Side-chain replacements in an antibody Fv against an NmrA-like protein

The target was an NmrA-like domain-containing protein from seed plants (Spermatophyta).

Target sequence: MEKSKVLVVGGTGFVGRRIVVASLALGYPTFVLMRPEISLDVDKVQALLSFKAQGARLVEASLDDRARLVAAVRQVDVVVSALSGTHHRSQTVLLQHKLVEAIKEAGNIKELLMLLIFLSVAPVADPSELLR

Starting Fv, numbered sequentially along its heavy (H:) and light (L:) chains: VH: EVQLVQSGAEVKKPGASVKVSCKASGYTFTNYGIHWVRQAPGQGLEWIGYINPGKGKTTYARKFQGRVTMTADTSTSTVYMELSSLRSEDTAVYYCARLELTDDKLSWYWGQGTLVTVSS VL: DVQVTQSPSSLSASVGDRVTITCRSSQSLYQKFFADFLSWYLHKPGKAPQLLIYEVSNRASGVPDRFSGSGSGTDFTLTISSLQPEDFATYYCQQLTYLPWTFGQGTKVEIK

The two are predicted to dock like this:
Amino acid sequence: MEKSKVLVVGGTGFVGRRIVVASLALGYPTFVLMRPEISLDVDKVQALLSFKAQGARLVEASLDDRARLVAAVRQVDVVVSALSGTHHRSQTVLLQHKLVEAIKEAGNIKELLMLLIFLSVAPVADPSELLR
Amino acid sequence: EVQLVQSGAEVKKPGASVKVSCKASGYTFTNYGIHWVRQAPGQGLEWIGYINPGKGKTTYARKFQGRVTMTADTSTSTVYMELSSLRSEDTAVYYCARLELTDDKLSWYWGQGTLVTVSS
Amino acid sequence: DVQVTQSPSSLSASVGDRVTITCRSSQSLYQKFFADFLSWYLHKPGKAPQLLIYEVSNRASGVPDRFSGSGSGTDFTLTISSLQPEDFATYYCQQLTYLPWTFGQGTKVEIK
Repeated sequence: MEKSKVLVVGGTGFVGRRIVVASLALGYPTFVLMRPEISLDVDKVQALLSFKAQGARLVEASLDDRARLVAAVRQVDVVVSALSGTHHRSQTVLLQHKLVEAIKEAGNIKELLMLLIFLSVAPVADPSELLR
Repeated sequence: EVQLVQSGAEVKKPGASVKVSCKASGYTFTNYGIHWVRQAPGQGLEWIGYINPGKGKTTYARKFQGRVTMTADTSTSTVYMELSSLRSEDTAVYYCARLELTDDKLSWYWGQGTLVTVSS
Repeated sequence: DVQVTQSPSSLSASVGDRVTITCRSSQSLYQKFFADFLSWYLHKPGKAPQLLIYEVSNRASGVPDRFSGSGSGTDFTLTISSLQPEDFATYYCQQLTYLPWTFGQGTKVEIK
């Protein structure tokens, strides 16, 4: 039985790295979205090289380039979005919307998992209201 | 198209400092780090360090720690590398570079190089 | 730091010659990631370096078949099977397994 192909968006972030490693360890064919504007700090390059060594594929697409994003999504069965929502929540929601629209256009995705991590600041009961 | 344009050649005496500039164009300056690499006569390329122009974060190779300072000016899309306490073995061509990583490529966009000559 | 050392530092060759350049790492590039991240570049004055080979043996897009790479661990080789006029340049290896990333000192290939 062939395992689902997984595309991870935000794979070099704190949570995203763990998702990529877990997907690879479980034997899923794993693709990591590389946005052209993000990947080249030294620590991010080291993470990407580690992913490649474990068999990941790197797929270039800006979330602002609809056609390339749709092409990337068509290569896989499952999309996991680990885009951060901390200090740039409105930008993150916009990026998530662009991803969702590309998934709808591609038409092939069996599951979309959107991971939103709230960073809690004591003593706030609902940190998302501070980030609006 | 990505371009990195460096300042002109310098001649310095031992003990002086040199500051080399690298002006970037063709991409979003703050999204990519700039690396500095040098090549002394008859030697290979030697990585000096790295700056993230968006955050000002720097990382220097141990050999250069304490003598090198990298800074960025986002208003002019320019990175600077300053090397102090110059010695004759610092004579080299100094390059700024931006790394490119794709699924099938790991390479550099290079500046044209800046010759720094240290002589008495 | 991990050093990579090229041999020879220069060579003279004629069009049609087979050229071999070696790169030796001071420690295994395989151990950290269980893959060798060693690349080869061609560089001509006034031009950006051109990626030829990544991960030891994979040709970059658009690189002619005459370029091949081999090796593992500490010893790596770039081979040009039949040298062409555009191949007279300086060649570099680079390892990206360990920080700081390091380059070979270069091998200049000149017209005989």

All structures and changes in binding described here were predicted by computation, and none was measured.

Round 1 replaced G with K at position H:54 and L with Y at position L:96. The glycine had no steady partner, and the leucine grazed target Q46 and L49. In simulations of the complex, the variant was predicted to bind less favorably than its parent, the starting design, and was dropped. H:K54 lay against target L40 and L:Y96 made a backbone hydrogen bond to Q46, but H:D103 lost its salt bridge to target R57. That loss may have outweighed the gains, though neither replacement could be blamed alone.

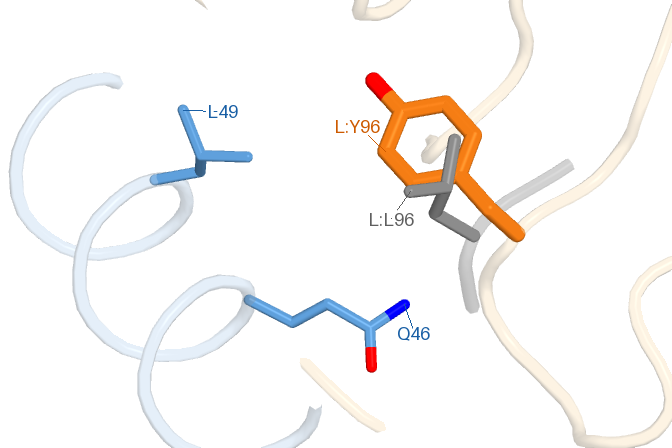
L to Y at position L:96 beside target Q46 and L49, with the parent laid onto the new pose, the old side chain gray, the new one orange and target residues blue. Each close-up shows one of several predicted models, with close polar atoms joined by dashes; only those that persist from model to model count as bonds in the text.

Round 2 combined Y to L at position H:50 with E to S at position L:55. The tyrosine had hydrogen-bonded to target D41 and packed against D41 and V42, while the glutamate formed a salt bridge with K52. The pair was expected to lower affinity, so the parent stayed. Both new side chains only skimmed the target, which suggested that useful polar contacts had been surrendered for little return.

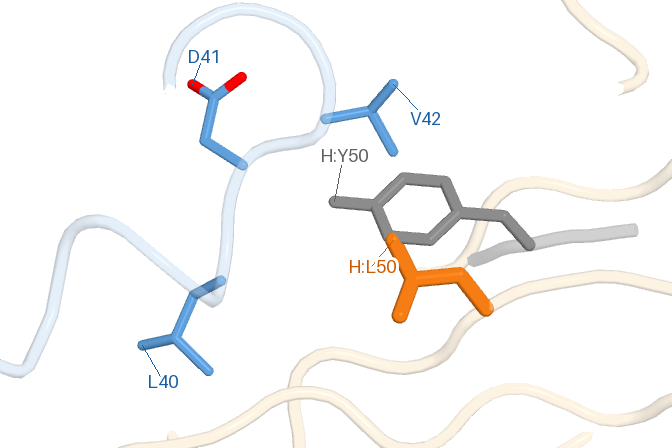
Y to L at position H:50, with target L40, D41 and V42.

Round 3 tried T to Y at position L:97, where the threonine lightly touched target Q46. Its predicted effect was to reduce binding sharply, and it was discarded. The variant could not be placed reliably on the target, so no contacts explained the result.

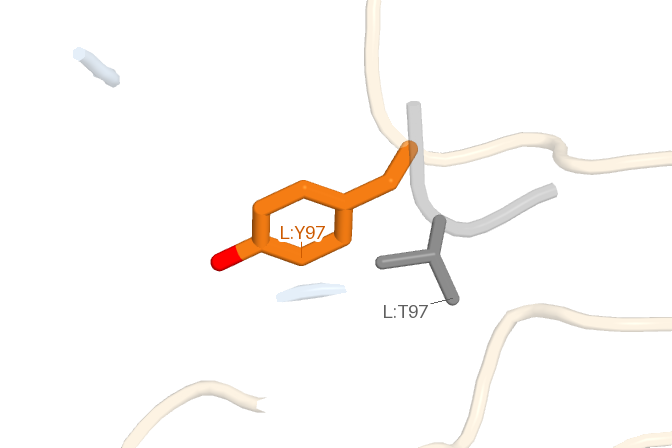
T to Y at position L:97, with no target residue near enough to draw.

Round 4 paired F to L at position L:37 with N to K at position L:58. The phenylalanine had rested on target L49 and A53, and the asparagine made no lasting contact. After these replacements, the modelled binder held the target more tightly, and it became the parent. L:L37 packed against target L49 and S50, H:L101 reached L49, and L:F33 gained packing on Q46 and a backbone hydrogen bond to Q54. Since L:K58 sat near the like-charged target K52, a better fit of the smaller leucine against the helix seemed the likelier cause, but the two were not separated.

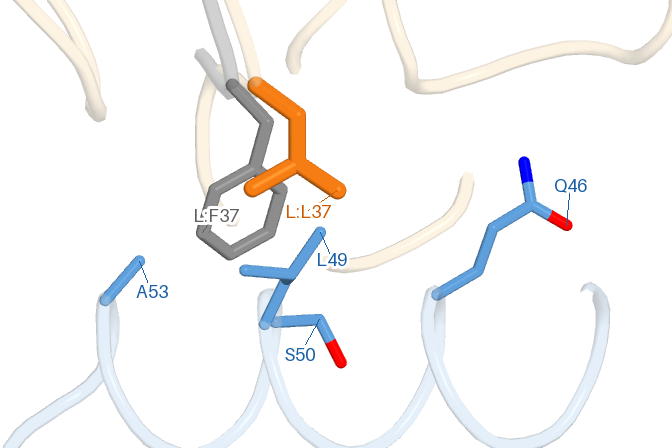
F to L at position L:37, with target Q46, L49, S50 and A53 and the parent laid onto the new pose.

Round 5 introduced D to W at position H:103 and Y to S at position L:98. The aspartate had packed against target R57 and L58, with a salt bridge to R57, a hydrogen bond to the L58 backbone and a backbone hydrogen bond to K52. The tyrosine merely brushed target Q46. Judged against the parent, the pair conferred diminished predicted binding and was set aside. H:W103 kept the K52 bond and R57 packing but lost the salt bridge and the L58 contacts, so a neutral ring was probably a poor substitute for the carboxylate. L:S98 remained marginal.

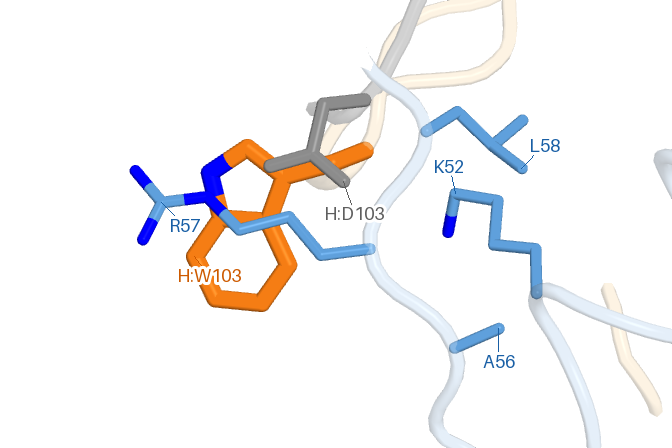
D to W at position H:103, with target K52, A56, R57 and L58.

Round 6 tested L to Y at position L:96 alone. In this parent, the leucine made a backbone hydrogen bond to target Q46. The prediction flagged the variant as probably tighter, and it became the parent. The tyrosine kept that bond and added packing against target L49, while H:N52, H:K57 and H:T59 settled against S39, D41 and V42, respectively. Some contacts lapsed, including that of L:L37 with L49, but the ring plausibly covered this hydrophobic spot better. The loss in round 1 therefore seemed to reflect the accompanying lysine or the different parent.

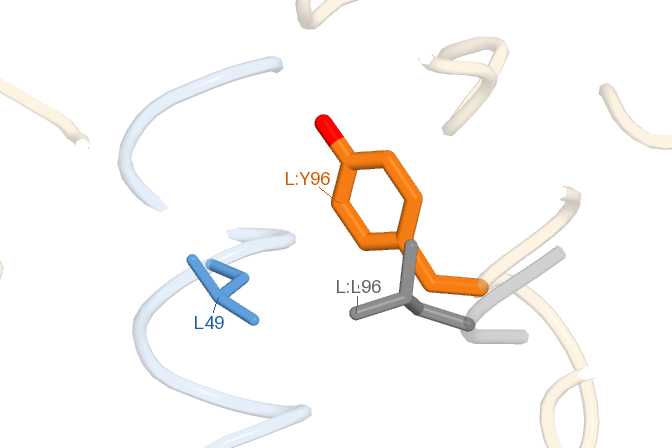
L to Y at position L:96, with target L49.

Round 7 combined D to E at position H:103 with L to D at position L:37. The aspartate had engaged target K52, R57 and L58, and the leucine lay against S50. In simulations, the variant was predicted to bind far less favorably than the parent and was dropped. No dependable pose emerged. The longer acid may have spoiled the hydrogen-bond geometry, or the new charge may have been costly to bury against the helix.

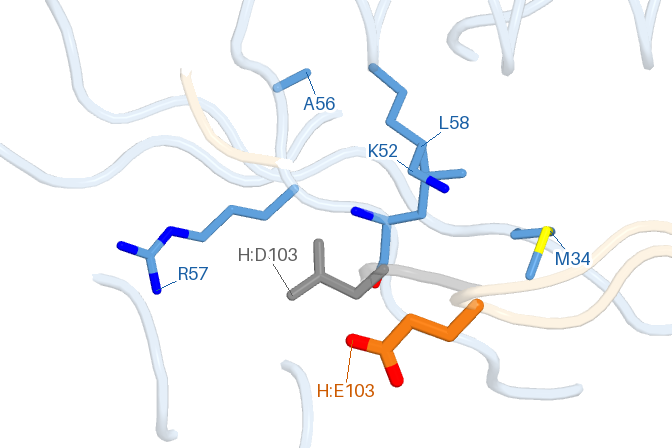
D to E at position H:103, with target M34, K52, A56, R57 and L58.

Round 8 tried T to E at position H:102 and L to Y at position L:99. The threonine had grazed target M34, K52 and L58, and the leucine packed against V42. These replacements were expected to lower affinity greatly and were not kept. The bound arrangement was too uncertain to show whether added charge or added bulk was responsible.

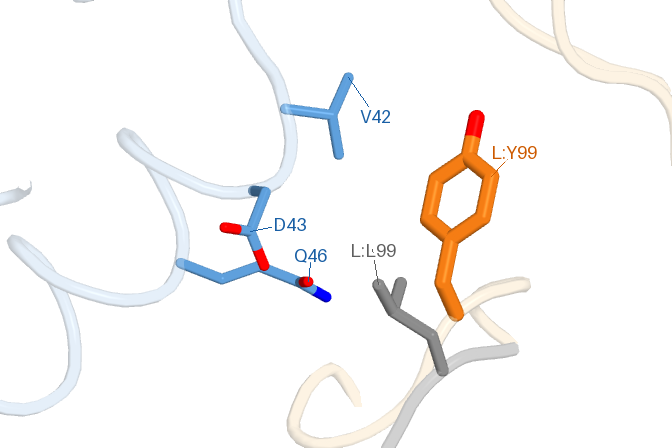
L to Y at position L:99, with target V42, D43 and Q46.

Round 9 paired K to Q at position L:32 with Y to L at position L:96. The lysine had only brushed target Q46, whereas the tyrosine bonded to Q46 through the backbone and covered L49. The computed effect was a steep reduction in binding, so the parent stayed. L:L96 kept the hydrogen bond without the L49 packing, L:Q32 grazed target V21, and the heavy chain lost hydrogen bonds from H:N31 to P36 and H:N52 to S39 while forming others nearby. This agreed with a useful role for the tyrosine ring, although the glutamine may have contributed.

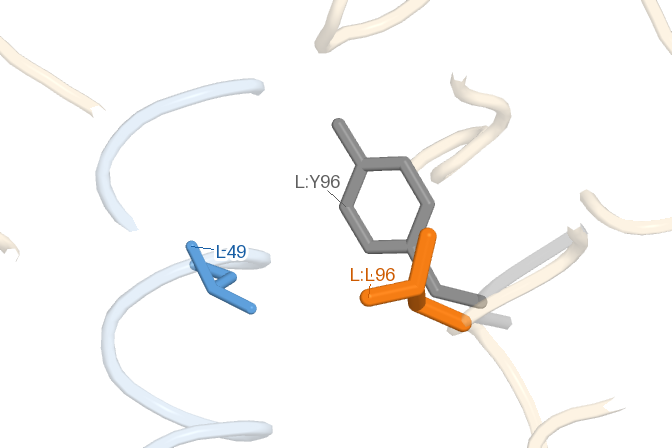
Y to L at position L:96, with target L49.

Round 10 introduced G to K at position H:54 and L to F at position L:37. The glycine had scarcely touched target S39, and the leucine rested on S50. Afterward, the modelled binder held the target far more loosely than the parent did, and it was discarded. L:F37 packed against target L49 and H:K54 against L40, while H:N31 and H:N52 again lost their bonds to P36 and S39. Both variants carrying H:K54 had fared poorly, suggesting that a long side chain there disturbed the fit to this target loop, though it was never tested alone.

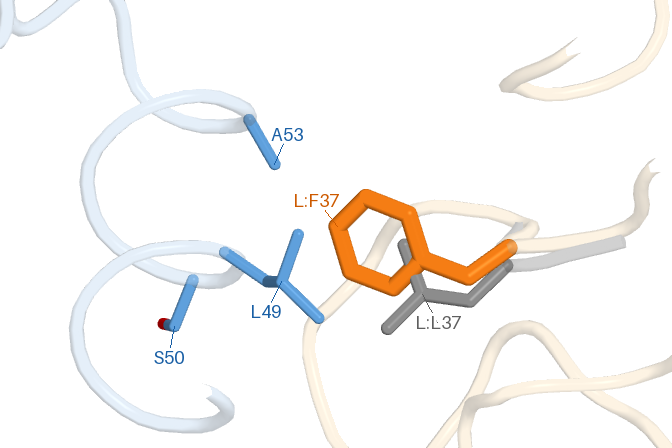
L to F at position L:37, with target L49, S50 and A53 and the parent laid onto the new pose.

Round 11 combined Y to K at position H:32 with Y to F at position L:98. These tyrosines had made glancing contact with target E60 and Q46, respectively. Judged against the parent, the pair conferred improved predicted binding and was carried forward. H:K32 only skimmed target S39 and L:F98 skimmed Q46, so the contacts did not explain the gain. Longer-range attraction between the lysine and acidic target residues was one possibility.

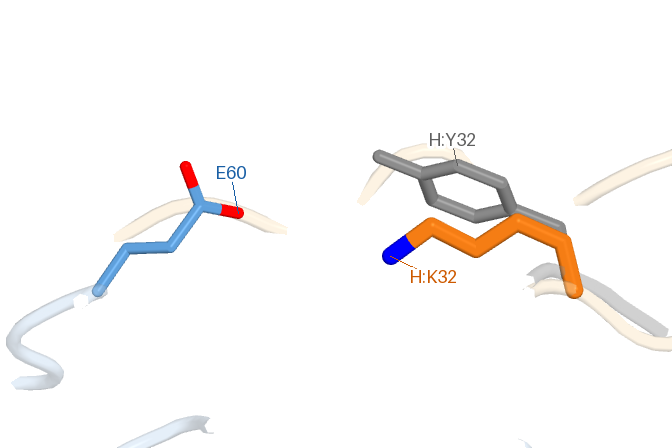
Y to K at position H:32, with target E60.

Round 12 tested L to Y at position H:101, where the leucine nestled among target L48, L49, K52 and L58. The prediction flagged this variant as probably much looser, and the parent stayed. The tyrosine reached target M34 and V45, and H:K32 gained a salt bridge to E60, but H:D103 lost its R57 salt bridge and its hold on L58. The larger ring apparently gained packing at the price of dislodging a nearby polar anchor.

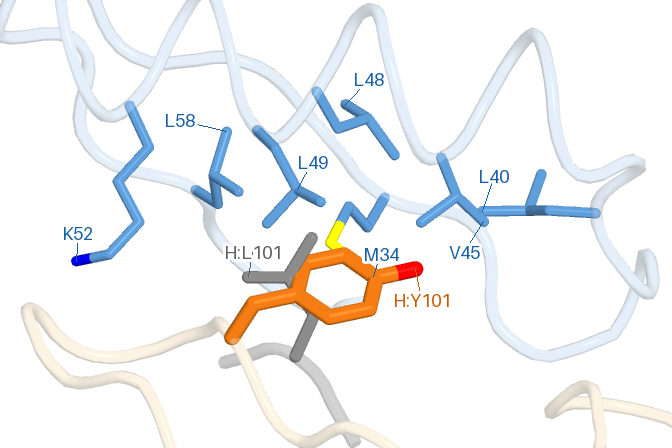
L to Y at position H:101, with target M34, L40, V45, L48, L49, K52 and L58.

Round 13 paired N to G at position H:31 with F to G at position L:98. The asparagine had hydrogen-bonded to the backbone of target P36 and packed against E37, while the phenylalanine brushed Q46. The pair was expected to lower affinity and was set aside. Both glycines made only faint contact, and a new salt bridge from H:K32 to target E60 did not compensate. The missing asparagine contacts and greater loop flexibility were both plausible causes.

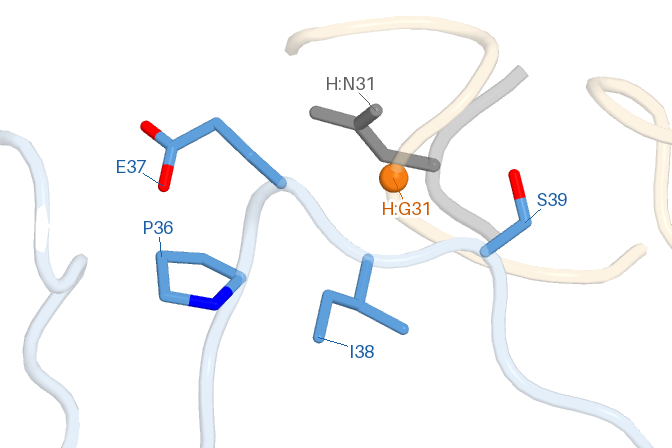
N to G at position H:31, with target P36, E37, I38 and S39.

Round 14 tried L to D at position H:101 and F to H at position L:98. The leucine had sat against target L48, L49, K52 and L58, and the phenylalanine grazed Q46. The predicted effect was to reduce binding severely, and the variant was dropped. No reliable pose was found, but placing a carboxylate among the target's leucines seemed the likelier problem.

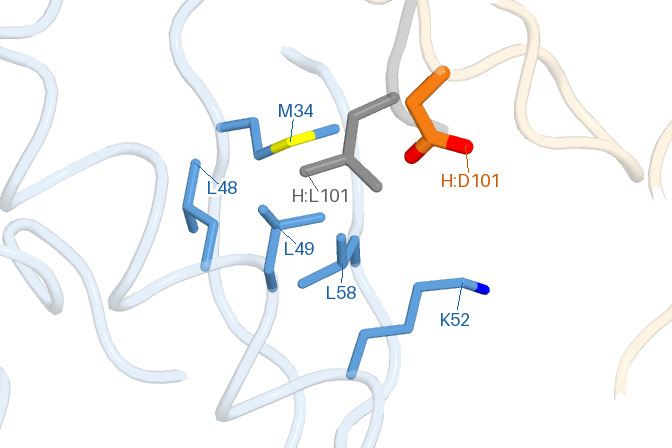
L to D at position H:101, with target M34, L48, L49, K52 and L58 and the variant laid onto the parent's pose.

The best design came from round 11 and was predicted to bind far better than the start, with a confidently modelled interface. It carried Y to K at position H:32, F to L at position L:37, N to K at position L:58, L to Y at position L:96 and Y to F at position L:98.

Final sequence: VH: EVQLVQSGAEVKKPGASVKVSCKASGYTFTNKGIHWVRQAPGQGLEWIGYINPGKGKTTYARKFQGRVTMTADTSTSTVYMELSSLRSEDTAVYYCARLELTDDKLSWYWGQGTLVTVSS VL: DVQVTQSPSSLSASVGDRVTITCRSSQSLYQKFFADLLSWYLHKPGKAPQLLIYEVSKRASGVPDRFSGSGSGTDFTLTISSLQPEDFATYYCQQYTFLPWTFGQGTKVEIK

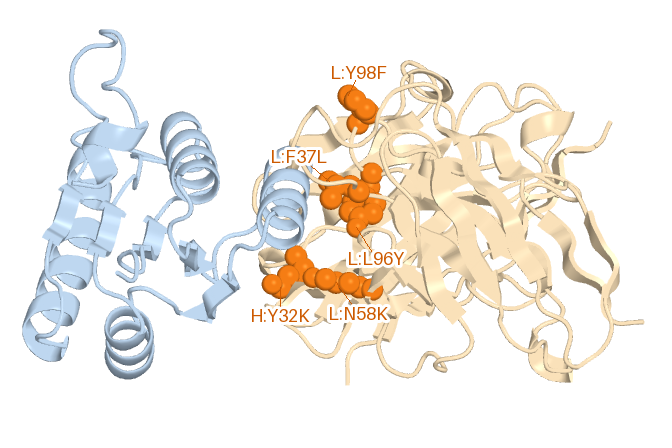
The whole final complex, with the target pale blue, the binder pale orange and side chains that differ from the start as orange spheres.

The predictions favored a binder that covered the target helix from V42 to Q54 with well-sized hydrophobic side chains. That meant leucine at H:101 against target L48, L49 and the nearby strand residue L58, and tyrosine at L:96 against L49. With less direct support, it also meant leucines at L:37 and L:99, against target S50 and V42. Polar anchors flanked this core. Aspartate at H:103 held target R57 and the L58 backbone, while H:N31, H:Y50 and H:N52 hydrogen-bonded to the target loop from P36 to D41.

The predictions most clearly disfavored tyrosine at H:101 or L:97, each tested alone. Paired replacements also argued against acids at H:101, H:102 or L:37, lysine at H:54, tyrosine at L:99, larger residues at H:103, and trimming the polar side chains at H:31, H:50 or L:55. Extra packing was not favored when it came with the loss of the salt bridge between H:D103 and target R57.